A small helical binder has an awkward chemical problem to solve on a helical protein surface. Where greasy side chains lie among histidines, glutamines and charged groups, it must bury nonpolar area without stranding polar atoms that would be better off in water. Here that surface belonged to a TetR family transcriptional regulator from Desulfuromonadaceae, and the binder was a 65-residue miniprotein.

Target sequence: MVQVLKDHVKQQISKVAEQLFARVGYQKATMGMIAEEAGVATGTIYKYYTNKQALFESIITEAFVAEFKQLTHKRVASLIDPSRAKESVSIDSGAAGQLLRFWIDNRLKVIILLARAEGSRYASFEHDYIQAMTQQALVHLPLTHPNFNDSKIFRFVFNARLVDTVKGIVSILETFDQKQDIRDAFALGWTYHFAGISAVIANCSQGGKQ

Starting binder: SSPLAQKIAAPLNALKKTLRKMAYFLWSKYLEAGPGSEEGKEIMAMLEEIKAINKKANEELAKLQ

The predicted pose of the binder on its target:
Amino acid sequence: MVQVLKDHVKQQISKVAEQLFARVGYQKATMGMIAEEAGVATGTIYKYYTNKQALFESIITEAFVAEFKQLTHKRVASLIDPSRAKESVSIDSGAAGQLLRFWIDNRLKVIILLARAEGSRYASFEHDYIQAMTQQALVHLPLTHPNFNDSKIFRFVFNARLVDTVKGIVSILETFDQKQDIRDAFALGWTYHFAGISAVIANCSQGGKQ
Amino acid sequence: SSPLAQKIAAPLNALKKTLRKMAYFLWSKYLEAGPGSEEGKEIMAMLEEIKAINKKANEELAKLQ
Repeated sequence: MVQVLKDHVKQQISKVAEQLFARVGYQKATMGMIAEEAGVATGTIYKYYTNKQALFESIITEAFVAEFKQLTHKRVASLIDPSRAKESVSIDSGAAGQLLRFWIDNRLKVIILLARAEGSRYASFEHDYIQAMTQQALVHLPLTHPNFNDSKIFRFVFNARLVDTVKGIVSILETFDQKQDIRDAFALGWTYHFAGISAVIANCSQGGKQ
Repeated sequence: SSPLAQKIAAPLNALKKTLRKMAYFLWSKYLEAGPGSEEGKEIMAMLEEIKAINKKANEELAKLQ
């Protein structure tokens, strides 16, 4: 009985903390604010979590971040490798579907990691995430497109499009809370993003004779 | 295309397919290790070697045209 009550209190603290981090960000959230919203004394939180960093890292875990990165790797690979083209087009299947389901199932954690992590161990995650996708493309495009011309202009344009895409992820997840609306927003935005990125890659893979 | 050109091109195209598979696998390991780690640096060096081998394979294939 006591252990069941402790588990409920710990779960309530974690749930409230996740919601608060997503709303105001890691840096502005305080243990006092979390306690108030959870309906517990501030001292009660410290029975379960040593500090705000420990509480945050119990929610945004290394395993969660690692899974996010691996699903992104699969998605980028499916977009840039012609032999994987069959896997890449539908928002509801393959690598695209796996990443979309991950975002929907982890809506608040994705918002936190991409836009609300200032002051935390993941403060640079959004920047690092965009750089990792750019770097993955630069490693693999020469292998999948024999005439790919890796230039500083390509790097700039490609990176700028990824910045817009990442901000779009956060915007959709903040704007819609119904799974179908989120899915429909990503599907329509994906149509635009996919067409644009494909055209940029194709333009830079024409053999460099201009 | 000549029978000799096809005999030379086939193993080069097979090599390129293998290099793409290796790069896909190594990129996953690079993410796990972290870009700044010693393991991450070693993996990136392997990825750069793969790109160089692939470039040489493309140059050889271009000679067959």

Every structure and outcome below came from a computational prediction, with nothing measured at the bench.

In the starting model, the binder's first helix laid R20, A23, Y24, W27, S28 and L31 against the target, while its second helix contributed L47, I50, K51 and N54. They met two stretches of the target, one around H73 and the other running from Q135 to T144. Each candidate was made from the best design so far, the reference, and compared with it.

The first candidate carried Y24E, and the computed result was far weaker binding. The tyrosine, on the first helix, had rested against the target's H73 and A77 and made a backbone hydrogen bond with H73. With glutamate, no reliable bound arrangement emerged. Trading a broad ring for a short, charged side chain probably removed a surface the complex depended on.

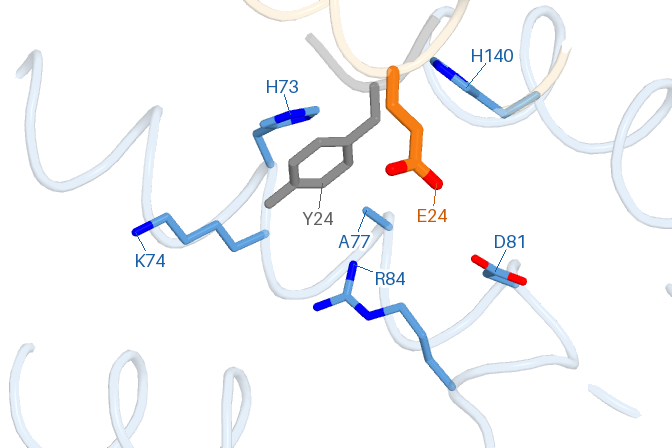
Y24E beside target H73, A77 and R84, with the old side chain in gray, the new one in orange and target residues in blue. In every panel, a dashed line is a polar contact in that particular model; the text goes by what most predictions agree on, which may be fewer bonds.

Upon A23G+L31F+L47R, the complex was predicted to form far less readily. The binder's A23 had made a backbone hydrogen bond with target H140, L31 had touched H73, and L47 had covered V139. The model could not place this candidate with confidence. Glycine can loosen a helix and arginine is an awkward partner for valine, but the three mutations could not be judged separately.

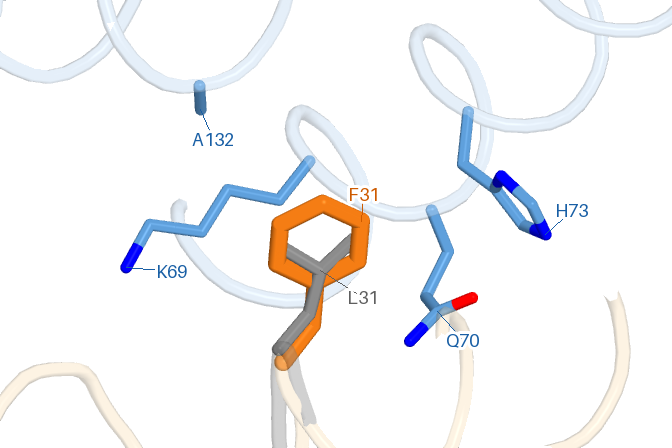
L31F near target K69, Q70, H73 and A132, with the candidate laid onto the earlier design's pose.

The predicted effect of N54D was much weaker binding. This second-helix asparagine had hydrogen-bonded to the backbone of target P142 and leaned on L143, and without it the pose became uncertain. Aspartate has almost the same shape but cannot donate a hydrogen bond, so it presumably faced the proline's carbonyl oxygen with an unwelcome negative charge.

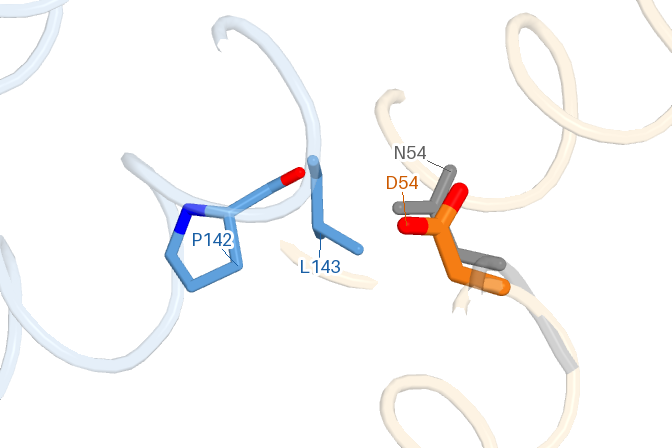
N54D beside target P142 and L143.

With Y24L in place, the binder fell far below the reference in predicted binding, again with no dependable pose. Leucine is hydrophobic, yet it evidently could not stand in for tyrosine against target H73 and A77. Together with the glutamate result, this suggested that the position needed the reach and flat face of a ring.

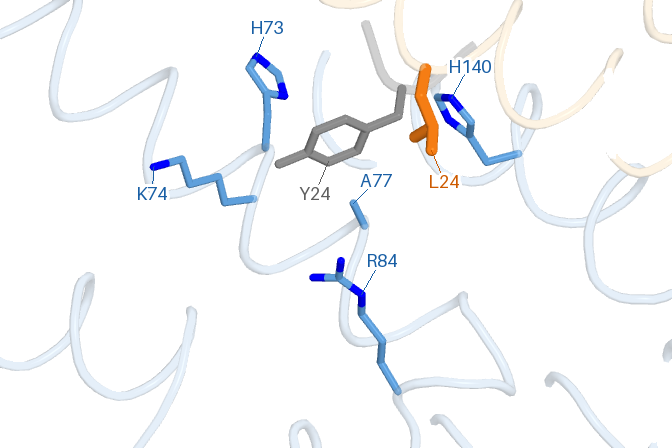
Y24L among target H73, K74, A77, R84 and H140.

With S28G, the modelled binder gripped the target about as well as before. The serine's hydrogen bond to target Q70 disappeared, and the glycine only grazed H73. That bond seemed to be worth little, as often happens when water can serve both partners equally well. The starting design remained the reference.

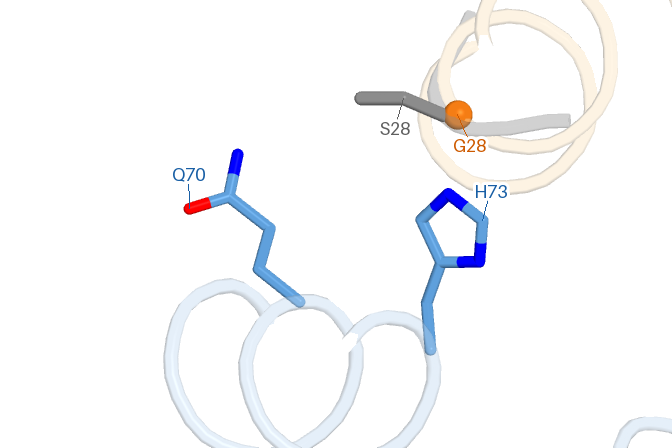
S28G near target Q70 and H73.

For A23S, the computed outcome was weaker binding. The alanine's link to target H140 had been a backbone hydrogen bond, which serine could in principle keep, yet no convincing pose was found. The contacts did not explain the loss, though serine's poorer helix propensity may have played a part.

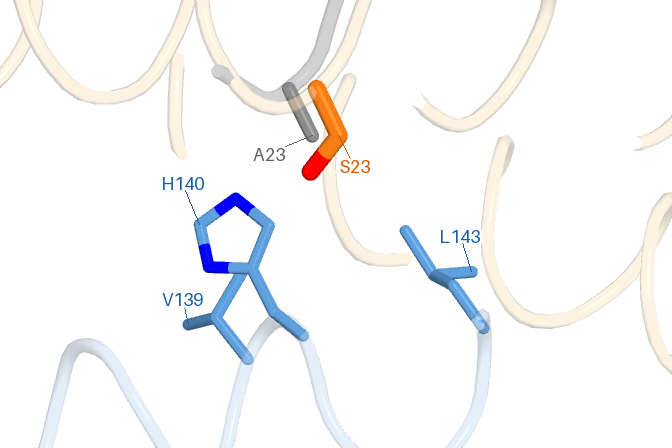
A23S beside target V139, H140 and L143.

Upon W27M, the modelled complex formed more readily. The tryptophan, on the first helix, had spread across target H73, Q135, Q136, V139 and H140. Methionine kept only Q135, Q136 and V139, and the backbone hydrogen bond between binder A23 and H140 vanished too. The gain therefore came with less contact, perhaps because a slim, flexible side chain let the helices settle together more comfortably than a rigid indole had. This candidate became the reference.

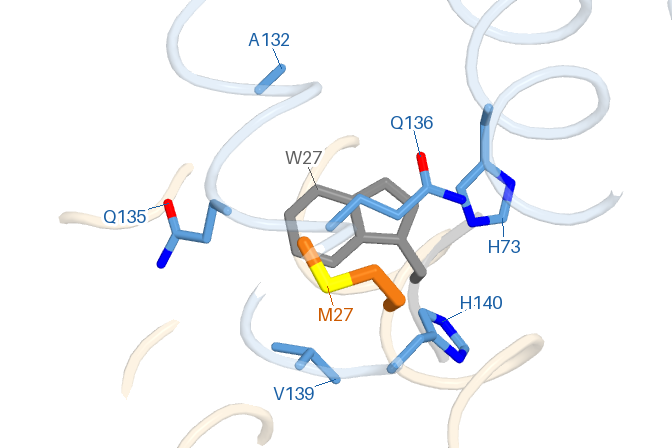
W27M among target H73, Q135, Q136, V139 and H140.

Y24E was then made on this M27 background, where its expected effect was to weaken binding. This time there was a pose to inspect. The glutamate formed a salt bridge with target R84 and a backbone hydrogen bond with H73, but gave up the tyrosine's packing on H73 and A77. An attractive charge pair apparently did not repay the loss of the ring.

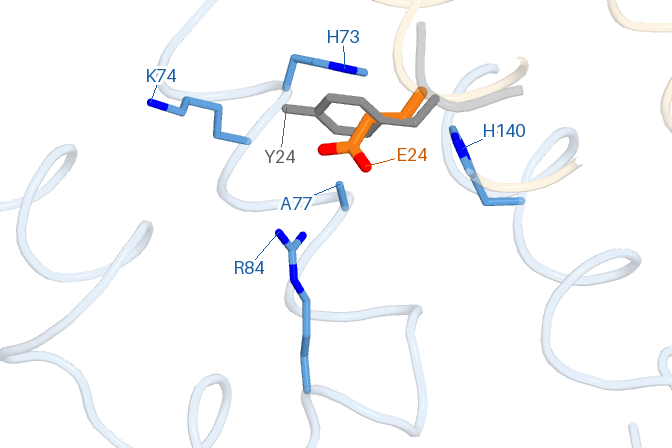
Y24E in the M27 background, near target H73, A77, R84 and H140.

With Y24F+M27F+L31W in place, the binder was predicted to outperform the reference. F24 kept the ring against target H73 and A77 and made a backbone hydrogen bond with H73, while F27 added H140 to the methionine's contacts. The largest structural change was at binder position 31, where leucine had touched only H73 and A132. Tryptophan also reached K69, T72, Y129 and M133, with a backbone hydrogen bond to K69 and another hydrogen bond to Q136.

Nearby, the binder's Y30 gained contact with target A132 and its loop residue P35 with D128 and Q131, although R20 let go of T144. The tryptophan looked like a good way to fill space that leucine had left empty, but this comparison could not divide the credit. All three mutations were carried forward.

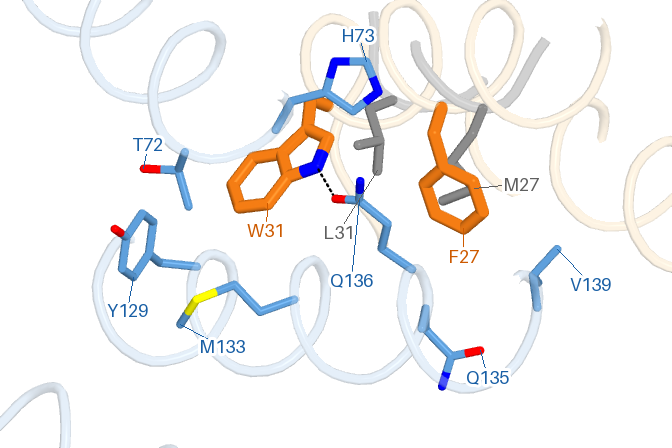
L31W and M27F with target T72, H73, Y129, M133, Q135, Q136 and V139.

With S28L, the predicted grip stayed about the same. The serine had by now been only brushing target H73, whereas leucine packed against both Q70 and H73, and binder F27 picked up H73 and A132. In exchange, W31 lost its contact with M133 and its hydrogen bond to Q136, and Y30 came away from A132. The gains and losses may have cancelled, and the reference kept its serine.

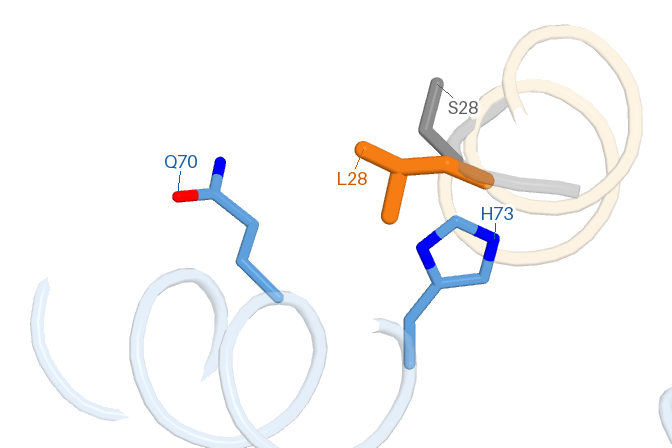
S28L beside target Q70 and H73.

The computed outcome for F27K was far weaker binding. The phenylalanine had lain against target Q135, Q136, V139 and H140, and lysine left the model without a trustworthy complex. Lysine is long and flexible like methionine, so the likely trouble was burying its charge where no acidic partner had been in contact.

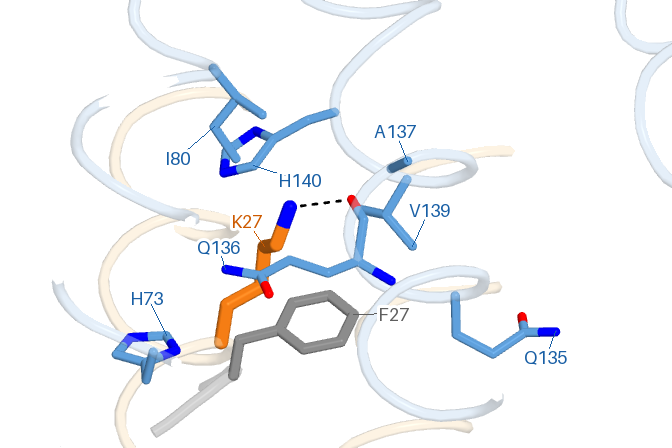
F27K among target H73, Q135, Q136, V139 and H140.

Upon F24N+P35K+M44H, the complex was expected to form much less readily. N24 made hydrogen bonds with target H73 and H140 but lost the ring's packing on H73 and A77. In the loop, P35 had touched D128, Q131 and A132, and on the second helix M44 had touched Q135; neither replacement held a stable contact. Binder Y30 also left A132 and Q135, while S28 gained H73. No single mutation could be blamed, but the new polar bonds seemed a poor exchange for so much packing.

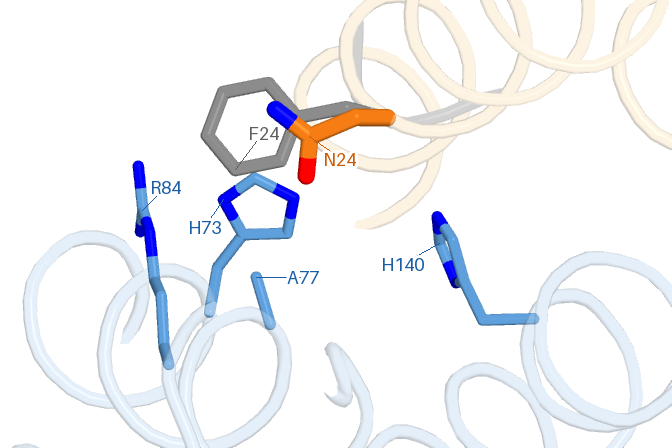
F24N near target H73, A77, R84 and H140.

The predicted effect of P35R+I50T+K51S was a large drop in binding. R35 stayed against target D128 and Q131 and formed a salt bridge with D128, and binder R20 regained T144. On the second helix, however, the shorter T50 and S51 no longer held L143 and V139. Uncovering that nonpolar patch was a plausible cause, though the arginine's own effect remained unknown.

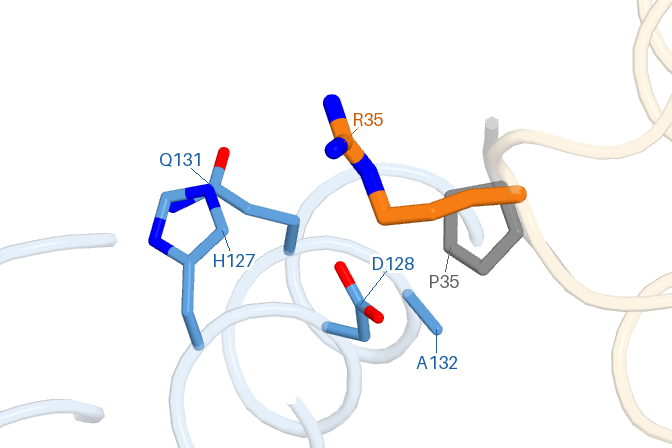
P35R beside target H127, D128, Q131 and A132.

With N54F in place, the modelled binder underperformed the reference. Phenylalanine still touched target L143 but had no way to hydrogen-bond to the backbone of P142. Binder R20 and I50 both lost their packing on L143, although R20 found a hydrogen bond to its backbone. Aspartate and phenylalanine both lack asparagine's side-chain donor, which pointed to that bond as the useful feature here.

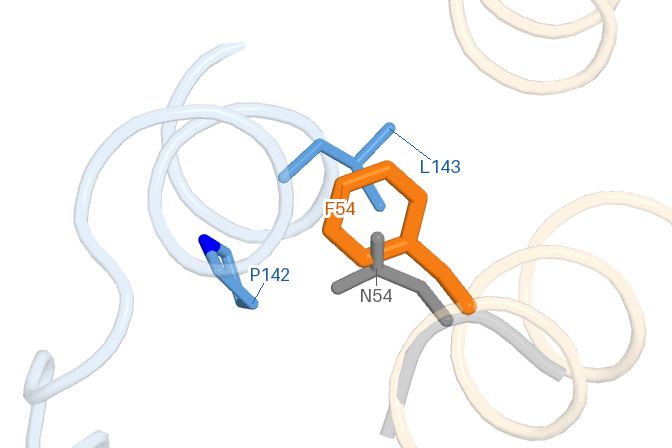
N54F beside target P142 and L143.

With F27M, the binder was predicted to grip the target better. Methionine kept target Q136 and V139, released Q135 and H140, and reached H73. It had now beaten two aromatic residues at this position, supporting the idea that an adaptable nonpolar chain fitted better than a ring. It also suggested that the earlier triple mutation had owed its gain to Y24F, L31W or both. This candidate became the reference.

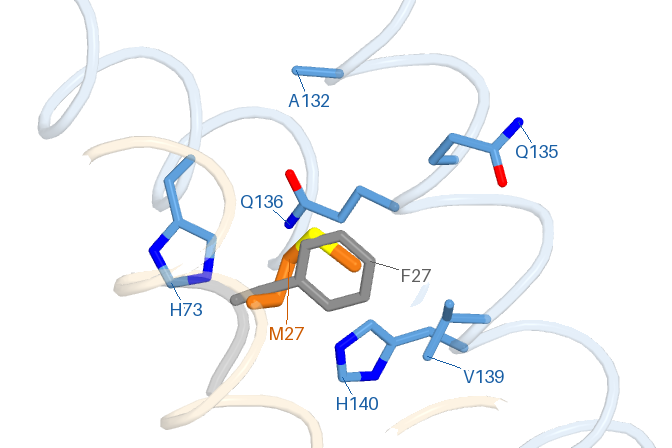
F27M among target H73, A132, Q135, Q136, V139 and H140.

That design, carrying Y24F+W27M+L31W relative to the start, was the best overall. Its predicted binding was far better than the starting binder's, and its interface was modelled with confidence.

Final binder: SSPLAQKIAAPLNALKKTLRKMAFFLMSKYWEAGPGSEEGKEIMAMLEEIKAINKKANEELAKLQ

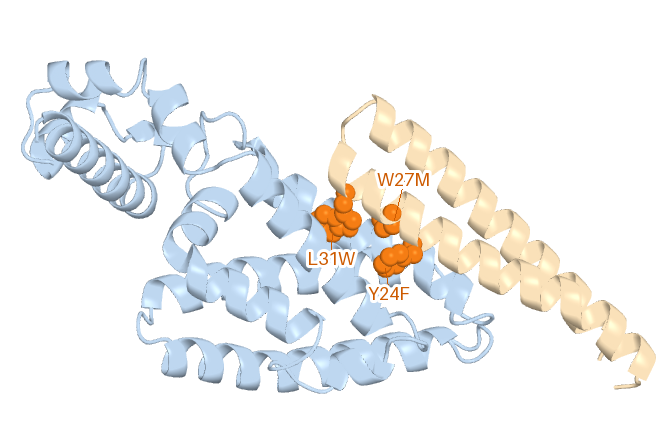
The whole final complex, with the target in pale blue, the binder in pale orange and the side chains that differ from the start as orange spheres.

For this target, the predictions favored three differently shaped side chains along the binder's first helix: an aromatic ring at 24 against target H73 and A77, a flexible methionine at 27 against H73, Q136 and V139, and a tryptophan at 31 reaching toward T72, Y129 and M133. That tryptophan was never tested apart from F24. They also favored keeping alanine at 23 and asparagine at 54, with its hydrogen bond to the target's P142 backbone. The best model retained P35, M44, L47, I50 and K51 as supporting contacts, though these were only ever changed in groups, while position 28 tolerated both glycine and leucine. The changes to avoid, by these predictions, were putting a charge at 27 or 54, removing the ring at 24, and giving up packing for a salt bridge or a few extra hydrogen bonds.